Side-chain changes in a minibinder against a ribosomal RNA methyltransferase

The surface covered by this binder was a patch of strands and adjoining loops, with a helix at one edge, on the 23S rRNA (adenine-N6)-dimethyltransferase from Pseudonocardiaceae. All structures and outcomes described here were computed, and none rests on a measured affinity.

Target sequence: MHLLSSGRVITSLVAAADLGPDDLVIDFGAGPGTITAPLARTGSRVLAVERDPRFVAGLRRRFDDRPHVRVVHDDLRTVRLPRRAFAVVASIPFAVSTPLLRRLLTPAASGFCRAELVVEWGLAKRLTAARPRDAESAWWSCRFALTMRRRVPAGCFTPAPRVDAAHLGVRRRSDVDRRVSAILWALLSAAHRRPGSPARVALRGVAPPRITQRLLGDDPAPEITTDTWLALAKTLATDRNVSPPRGMP

Starting minibinder, 65 residues: MITEKQIEVIKEILKEEGLAKKFKDEEEMIKEIKNGWLDKKENILIVRVGNNIFDFDMDEIDKLI

A model of the two together, with the target as the first chain:
């Protein structure tokens, strides 16, 4: 087990989250409470999620006198998530980063609004690439701004892991509403069914050929940027005043 | 903040869902409901139930009063 031990990195994570008394923040994999403690000092309500009963006992003793901190003894893969708006600030064990991100980023509707995370460097690099390589990555990056804030060297952990980490910032995009999201889902699902072919071909019957030819050219789905997917979906969304959606077969 | 009528509705929901057993007794259940985290903007109450949390949409609770 590698515990984030750099005070400088922890301070940067908490500051970047921009938390105050009206916020709810989750510390997934809270461990001994190293991130939980500075979160509590922001005035935010804090849920410290931890699976290990020894850490849970320590967390409960440490935060016994803090009514805005609640310890949740559960697995971050399955723990019940709030329906109200919430943020996440956490250093996540590398083995469970992808399962957690799926819980936060995949649902079309959720209370999750922003995160400041420490994850493995390679994962952060893949998630912040301009050209998401599969439907899942594109679905995430089109609805959330994913930002590589900085590298977190392995020496910032005790004991040090074999690889560096990264400080990944996550923000729900305010300009992607339910209609744009539904269009994106249809586009990404269809296009990534045939990733070796031009996406415009896979999108026949999903989007007008004039628009897909203009915006996508002959690019296959894995070569299309997040910005281009967003431009396409927003263009199609402007037809909401036409009777049955023309952009959807 | 949370009214006695709202507490009664939430208490009955917890019993119907089979969650009453997560509390030592009814007094503890009422205490946890009263100590719930109310978000006034979304009108959602977060209540600790055993090792987990449960949320209640207070607009829906009020319809059951």
């Amino acid at each position: 087990m590698h515990l984030l031990s750099s005070g400088r990195v922890i301070t940067s994570l908490v500051a970047a989250a921009d938390l105050g008394p009206d916020d709810l923040v989750i510390d997934f994999g809270a461990g001994p409470g190293t991130i939980t403690a500075p979160l509590a000092r922001t005035g935010s309500r804090v849920l410290a999620v931890e699976r290990d009963p020894r850490f849970v006992a320590g967390l409960r003793r440490r935060f016994d006198d803090r009514p805005h901190v609640r310890v949740v003894h559960d697995d971050l893969r399955t723990v019940r998530l709030p329906r109200r708006a919430f943020a996440v600030v956490a250093s996540i064990p590398f083995a469970v980063s992808t399962p957690l991100l799926r819980r936060l980023l995949t649902p079309a509707a959720s209370g999750f609004c922003r995160a400041e995370l420490v994850v493995e460097w390679g994962l952060a690099k893949r998630l912040t690439a301009a050209r998401p390589r599969d439907a899942e990555s594109a679905w995430w990056s089109c609805r959330f701004a994913l930002t590589m804030r900085r590298r977190v060297p392995a020496g910032c952990f005790t004991p040090a892991p074999r690889v560096d980490a990264a400080h990944l910032g996550v923000r729900r995009r305010s300009d992607v509403d339910r209609r744009v999201s539904a269009i994106l889902w249809a586009l990404l699902s269809a296009a990534h069914r045939r990733p070796g072919s031009p996406a415009r071909v896979a999108l026949r019957g999903v989007a007008p050929p004039r628009i897909t030819q203009r915006l996508l050219g002959d690019d296959p789905a894995p070569e299309i940027t997040t910005d281009t997917w967003l431009a396409l979906a927003k263009t199609l969304a402007t037809d909401r005043n036409v009777s049955p959606p023309r952009g959807m077969p | 903040m949370i009214t006695e009528k709202q507490i009664e509705v939430i208490k009955e929901i917890l019993k119907e869902e089979g969650l009453a057993k997560k509390f030592k007794d009814e007094e503890e259940m009422i205490k946890e409901i009263k100590n719930g985290w109310l978000d006034k903007k979304e009108n959602i109450l977060i209540v600790r139930v055993g090792n987990n949390i449960f949320d209640f949409d207070m607009d829906e609770i009020d319809k059951l009063i």

The starting binder met the target mainly through its three strands. Each step made one mutation in the current lead, meaning the best design so far, and was judged against it.

1. Per the model, I53V impaired recognition of the target, and the starting design remained the current lead. Ile53, in the binder's third strand, had rested against the target's Leu47. With valine the binder sat differently, and the residue only grazed the target's Thr98 and Arg126. Valine is one carbon smaller and may have lacked the reach to hold the original contact.

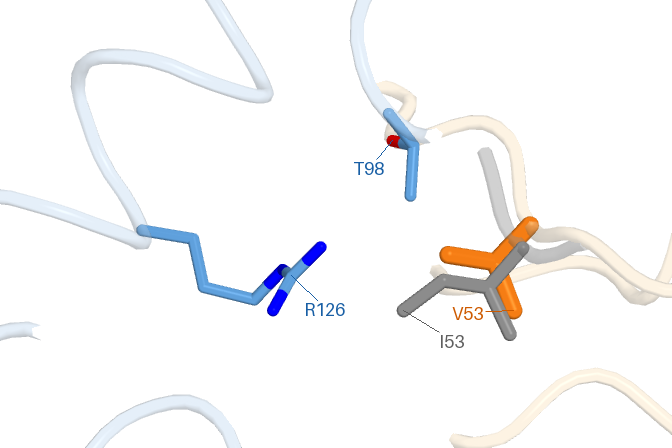
I53V is shown with the old side chain in gray, the new one in orange and the target's Thr98 and Arg126 in blue. Here and below, any dashes link polar atoms that lie close in one sampled model; a bond that most other predictions lack is treated as absent in the text.

2. When W37F was introduced, the predicted verdict for binding was impairment, and the mutation was dropped. Trp37, in the binder's first strand, had lain against the target's Leu24, Arg45, Val46, Leu47, His68 and Arg70. Phenylalanine made no lasting contact, and the binder shifted position. The smaller ring probably could not span the same patch.

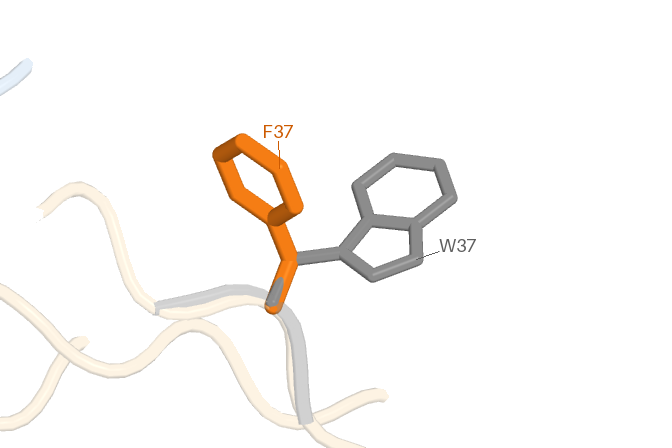
W37F is shown with no target residue near enough to draw.

3. The takeaway for N52W was that predicted binding deteriorated sharply, so asparagine stayed. In the binder's third strand, Asn52 had formed a hydrogen bond with the target's Asp74. The variant could not be placed reliably on the target, which suggested that a bulky ring did not suit this small polar contact.

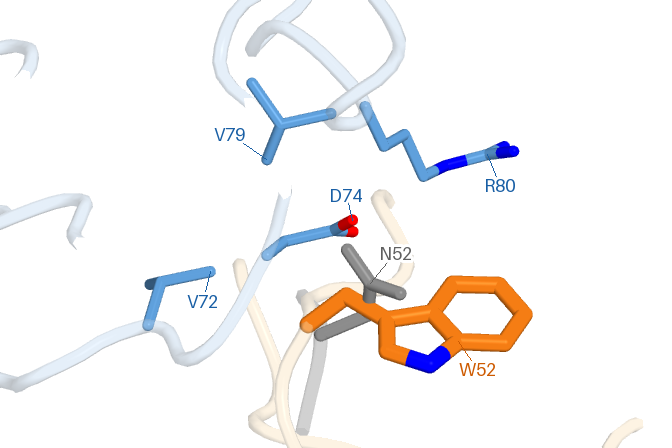
N52W is shown with the target's Val72, Asp74, Val79 and Arg80.

4. Per the model, F54E enhanced recognition, and the variant became the current lead. Phe54, in the binder's third strand, had leaned on the target's Arg80, whereas glutamate formed a salt bridge with it. Pairing with the arginine's charge was apparently worth more than covering it with a ring. The binder's Trp37 also gained contact with the target's Val69 and a hydrogen bond to the backbone of Pro67.

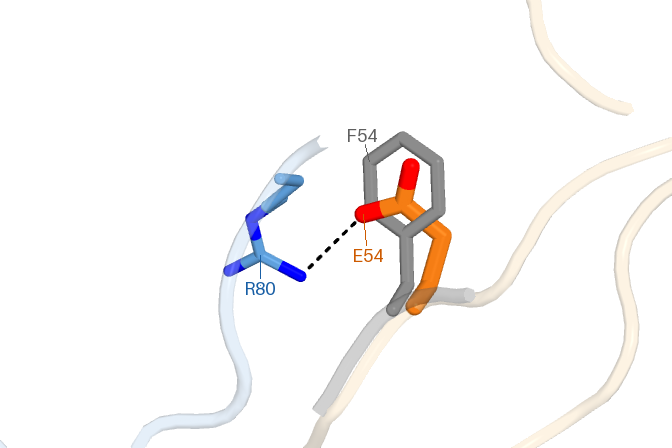
F54E is shown with the target's Arg80.

5. With I44D introduced, the computed verdict was severe impairment, and the mutation was discarded. Ile44, in the binder's second strand, had packed against the target's Arg84, but the variant had no dependable binding position. An acid near arginine can look attractive, yet arginine also offers a hydrocarbon stem for packing. Aspartate probably sacrificed that contact, and it is also a poor strand former.

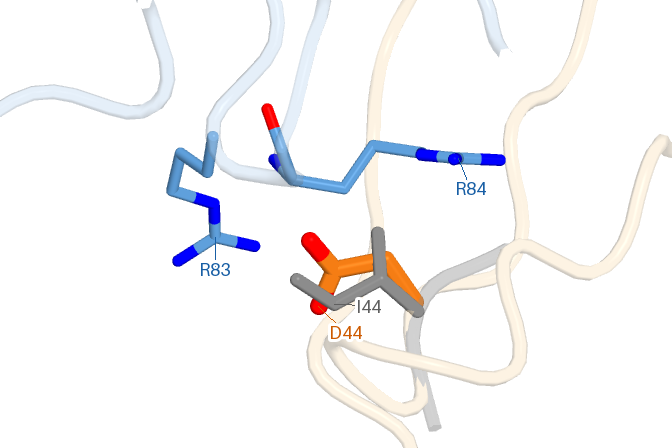
I44D is shown with the target's Arg83 and Arg84.

6. The takeaway for K21I was that modelled binding deteriorated, so lysine stayed. Neither residue at this binder loop position touched the target consistently. The hydrogen bond from the binder's Trp37 to the target's Pro67 disappeared, but the contacts offered no direct explanation for the result.

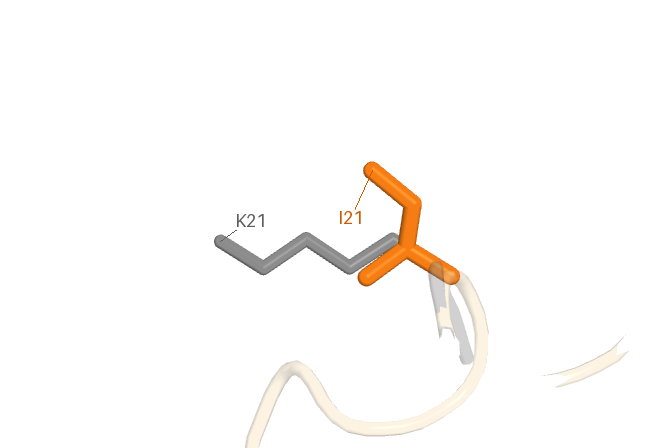
K21I is shown with no target residue within drawing range.

7. Per the model, I53Y greatly enhanced recognition, and it joined F54E in the current lead. Tyrosine kept the third strand's contact with the target's Leu47, reached Pro82 as well, and added hydrogen bonding with Arg80 involving the backbones of both residues. Taken with the valine result, this suggested that the position rewarded reach and a ring with a polar tip. The gain came despite the loss of the bond between the binder's Trp37 and the target's Pro67.

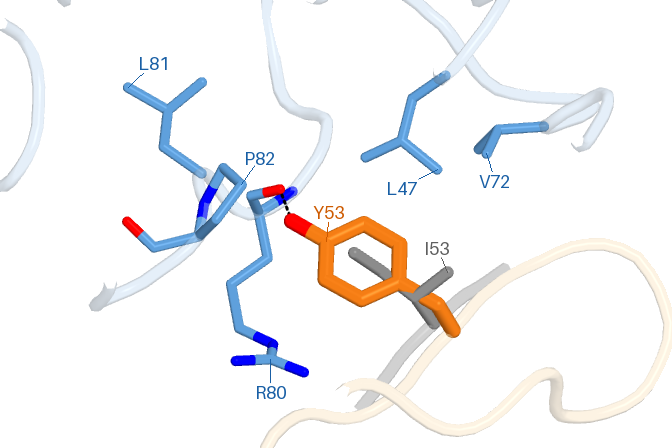
I53Y is shown with the target's Leu47, Val72, Arg80, Leu81 and Pro82.

8. When W37Y was introduced, the predicted verdict was severe impairment, and tryptophan was retained. In place of the first strand's broad contact around the target's Leu24 and Leu47, the model found no convincing arrangement of the two proteins. Both single-ring replacements had now fared worse, pointing to a need for the size and shape of tryptophan's fused rings.

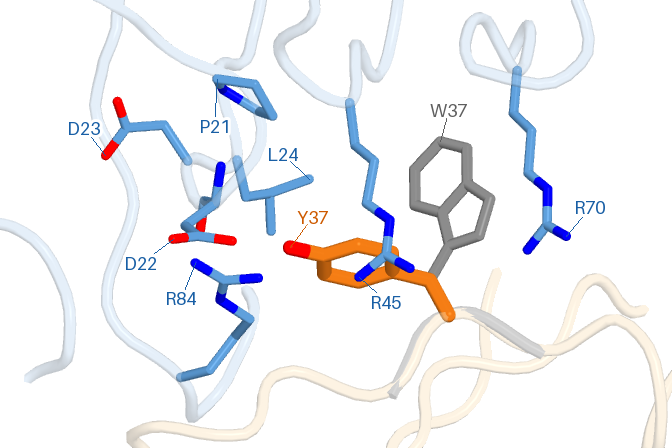
W37Y is shown with target residues including Asp22, Leu24, Arg45 and Arg70.

9. For E17K, the takeaway was a steep fall in predicted binding, and the current lead stood. Glu17, in the binder's first helix, had no stable contact with the target, so the contacts did not explain why the variant could not be placed with confidence. Reversing the charge may have disturbed the binder's fold or its overall attraction to an arginine-rich surface.

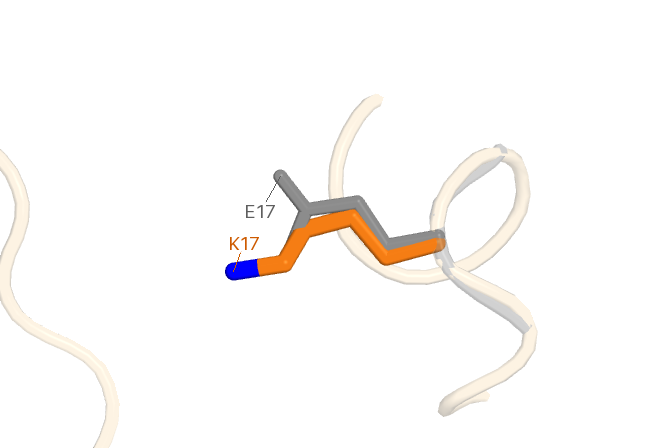
E17K is shown with no target residue close enough to include.

10. Per the model, L38Y strongly impaired recognition, and it was set aside. Leu38, in the binder's first strand, had used its backbone to hydrogen-bond with the target's Arg45. The variant gave no trustworthy complex. Tyrosine has the same backbone, so its larger side chain may have crowded its neighbors or displaced the strand.

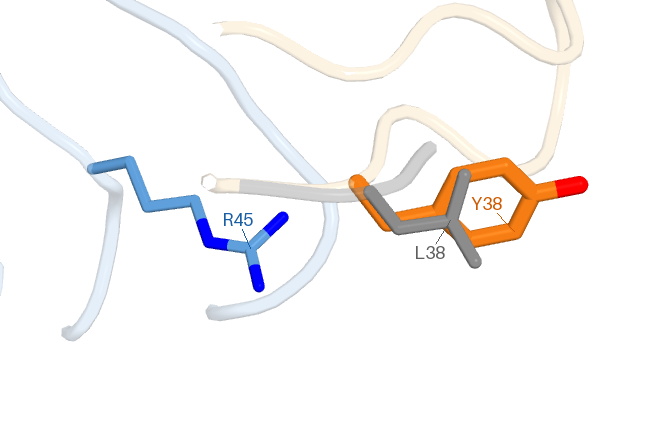
L38Y is shown with the target's Arg45.

11. Once I46S was introduced, the computed verdict was a large loss of binding, so isoleucine stayed. Ile46, in the binder's second strand, had touched the target's Arg84 while its backbone bonded to Arg70. With serine, the binder's placement became uncertain. As at position 44, a small polar residue probably removed both nonpolar packing and support for the strand.

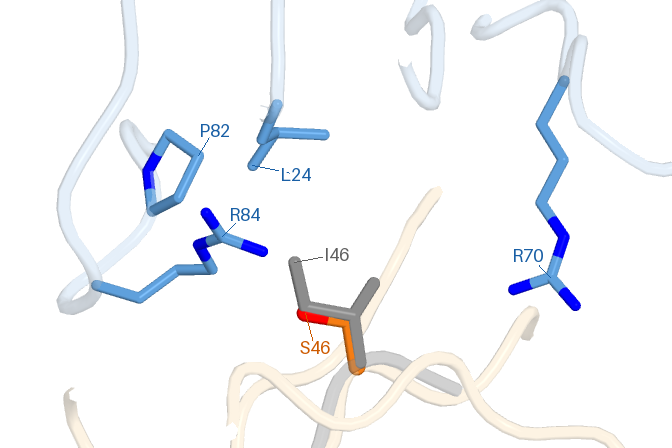
I46S is shown with the target's Leu24, Arg70, Pro82 and Arg84.

12. The takeaway for R48F was that predicted binding improved, and it was carried forward with F54E and I53Y. Arg48, in the binder's second strand, had held a positive charge against the target's Arg70. Phenylalanine kept the packing, presumably without the repulsion, and also reached the target's Leu47. The binder's Glu32 gained a salt bridge to Arg70, while its Asn35 and Ile46 lost their backbone hydrogen bonds to that residue.

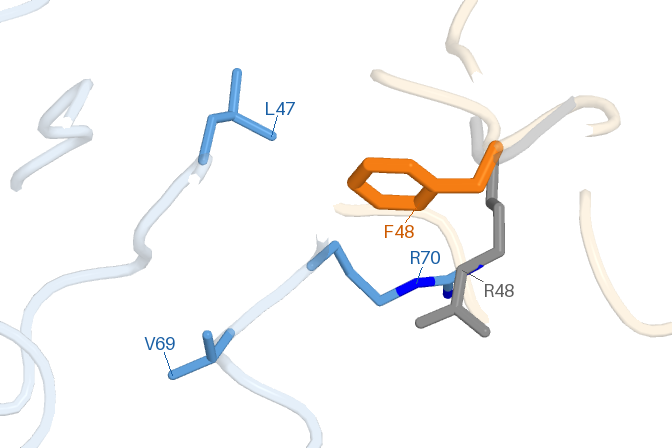
R48F is shown with the target's Leu47, Val69 and Arg70.

13. Per the model, N51D left recognition about the same, and it was not adopted. In this binder loop, a hydrogen bond to the target's Arg60 became a salt bridge, while packing and backbone pairing with His73 persisted. The added attraction may have been offset by the cost of drawing a charged group away from water.

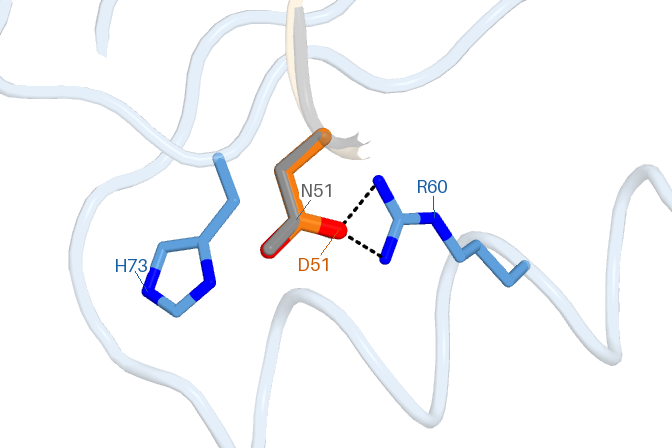
N51D is shown with the target's Arg60 and His73.

14. When E60D was introduced, the predicted verdict was essentially no change, and glutamate stayed. Glu60, in the binder's third helix, had formed a salt bridge with the target's Arg83, whereas the shorter aspartate made no persistent contact. That bridge apparently contributed little, as is common for charge pairs exposed to water.

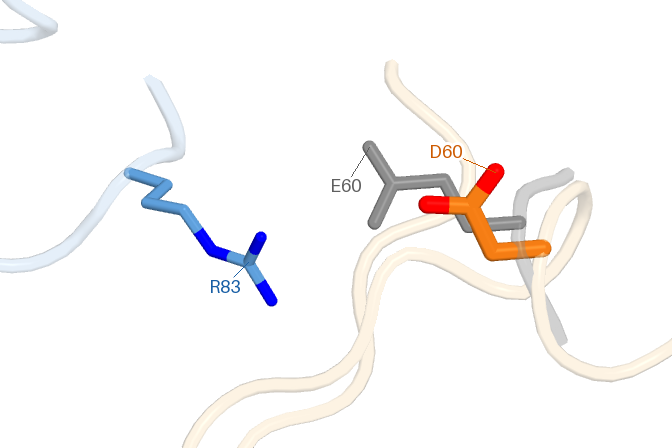
E60D is shown with the target's Arg83.

15. The takeaway for D55S was that modelled binding deteriorated, so aspartate was kept. In the current lead, Asp55 of the third strand had formed a salt bridge with the target's Arg80 and a hydrogen bond to the backbone of Arg83. Serine still touched Arg83 and bonded to it through its own backbone, but the salt bridge was gone. Losing the negative charge was the likely cost.

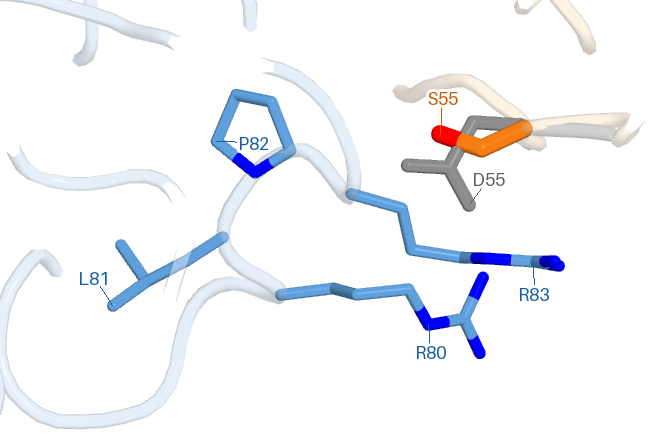
D55S is shown with the target's Arg80, Leu81, Pro82 and Arg83.

The best design overall was R48F+I53Y+F54E. Its predicted binding ranked far above that of the start, and its interface was modelled with confidence.

Final sequence: MITEKQIEVIKEILKEEGLAKKFKDEEEMIKEIKNGWLDKKENILIVFVGNNYEDFDMDEIDKLI

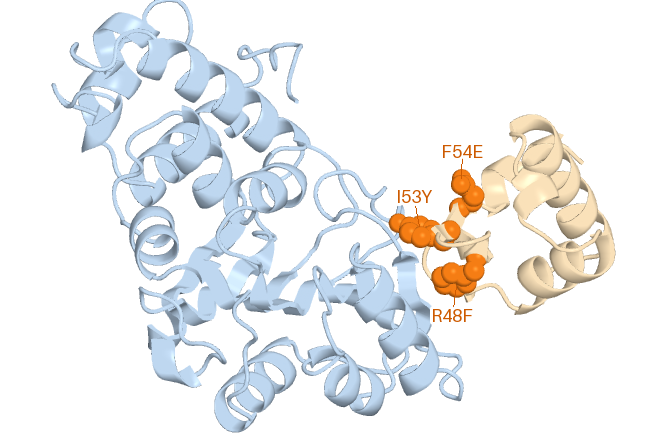
The whole final complex is shown with the target in pale blue, the binder in pale orange and the side chains of R48F+I53Y+F54E as orange spheres.

For this target, the predictions favored aromatic binder residues around the target's Leu47: tryptophan at 37, phenylalanine at 48 and tyrosine at 53. They favored acidic side chains at binder positions 54 and 55, facing the target's Arg80, but nonpolar isoleucines at 44 and 46, against its Arg84. An arginine could therefore call for either a charge partner or a packing surface, depending on the position facing it. Binder positions 51 and 60 tolerated aspartate without benefit.

In the binder, the predictions argued against smaller rings at 37, valine at 53, small polar residues at 44 or 46, bulky rings at 38 or 52, a positive charge at 48 and loss of the acid at 55. They also favored keeping Glu17 and Lys21, although neither made steady contact with the target.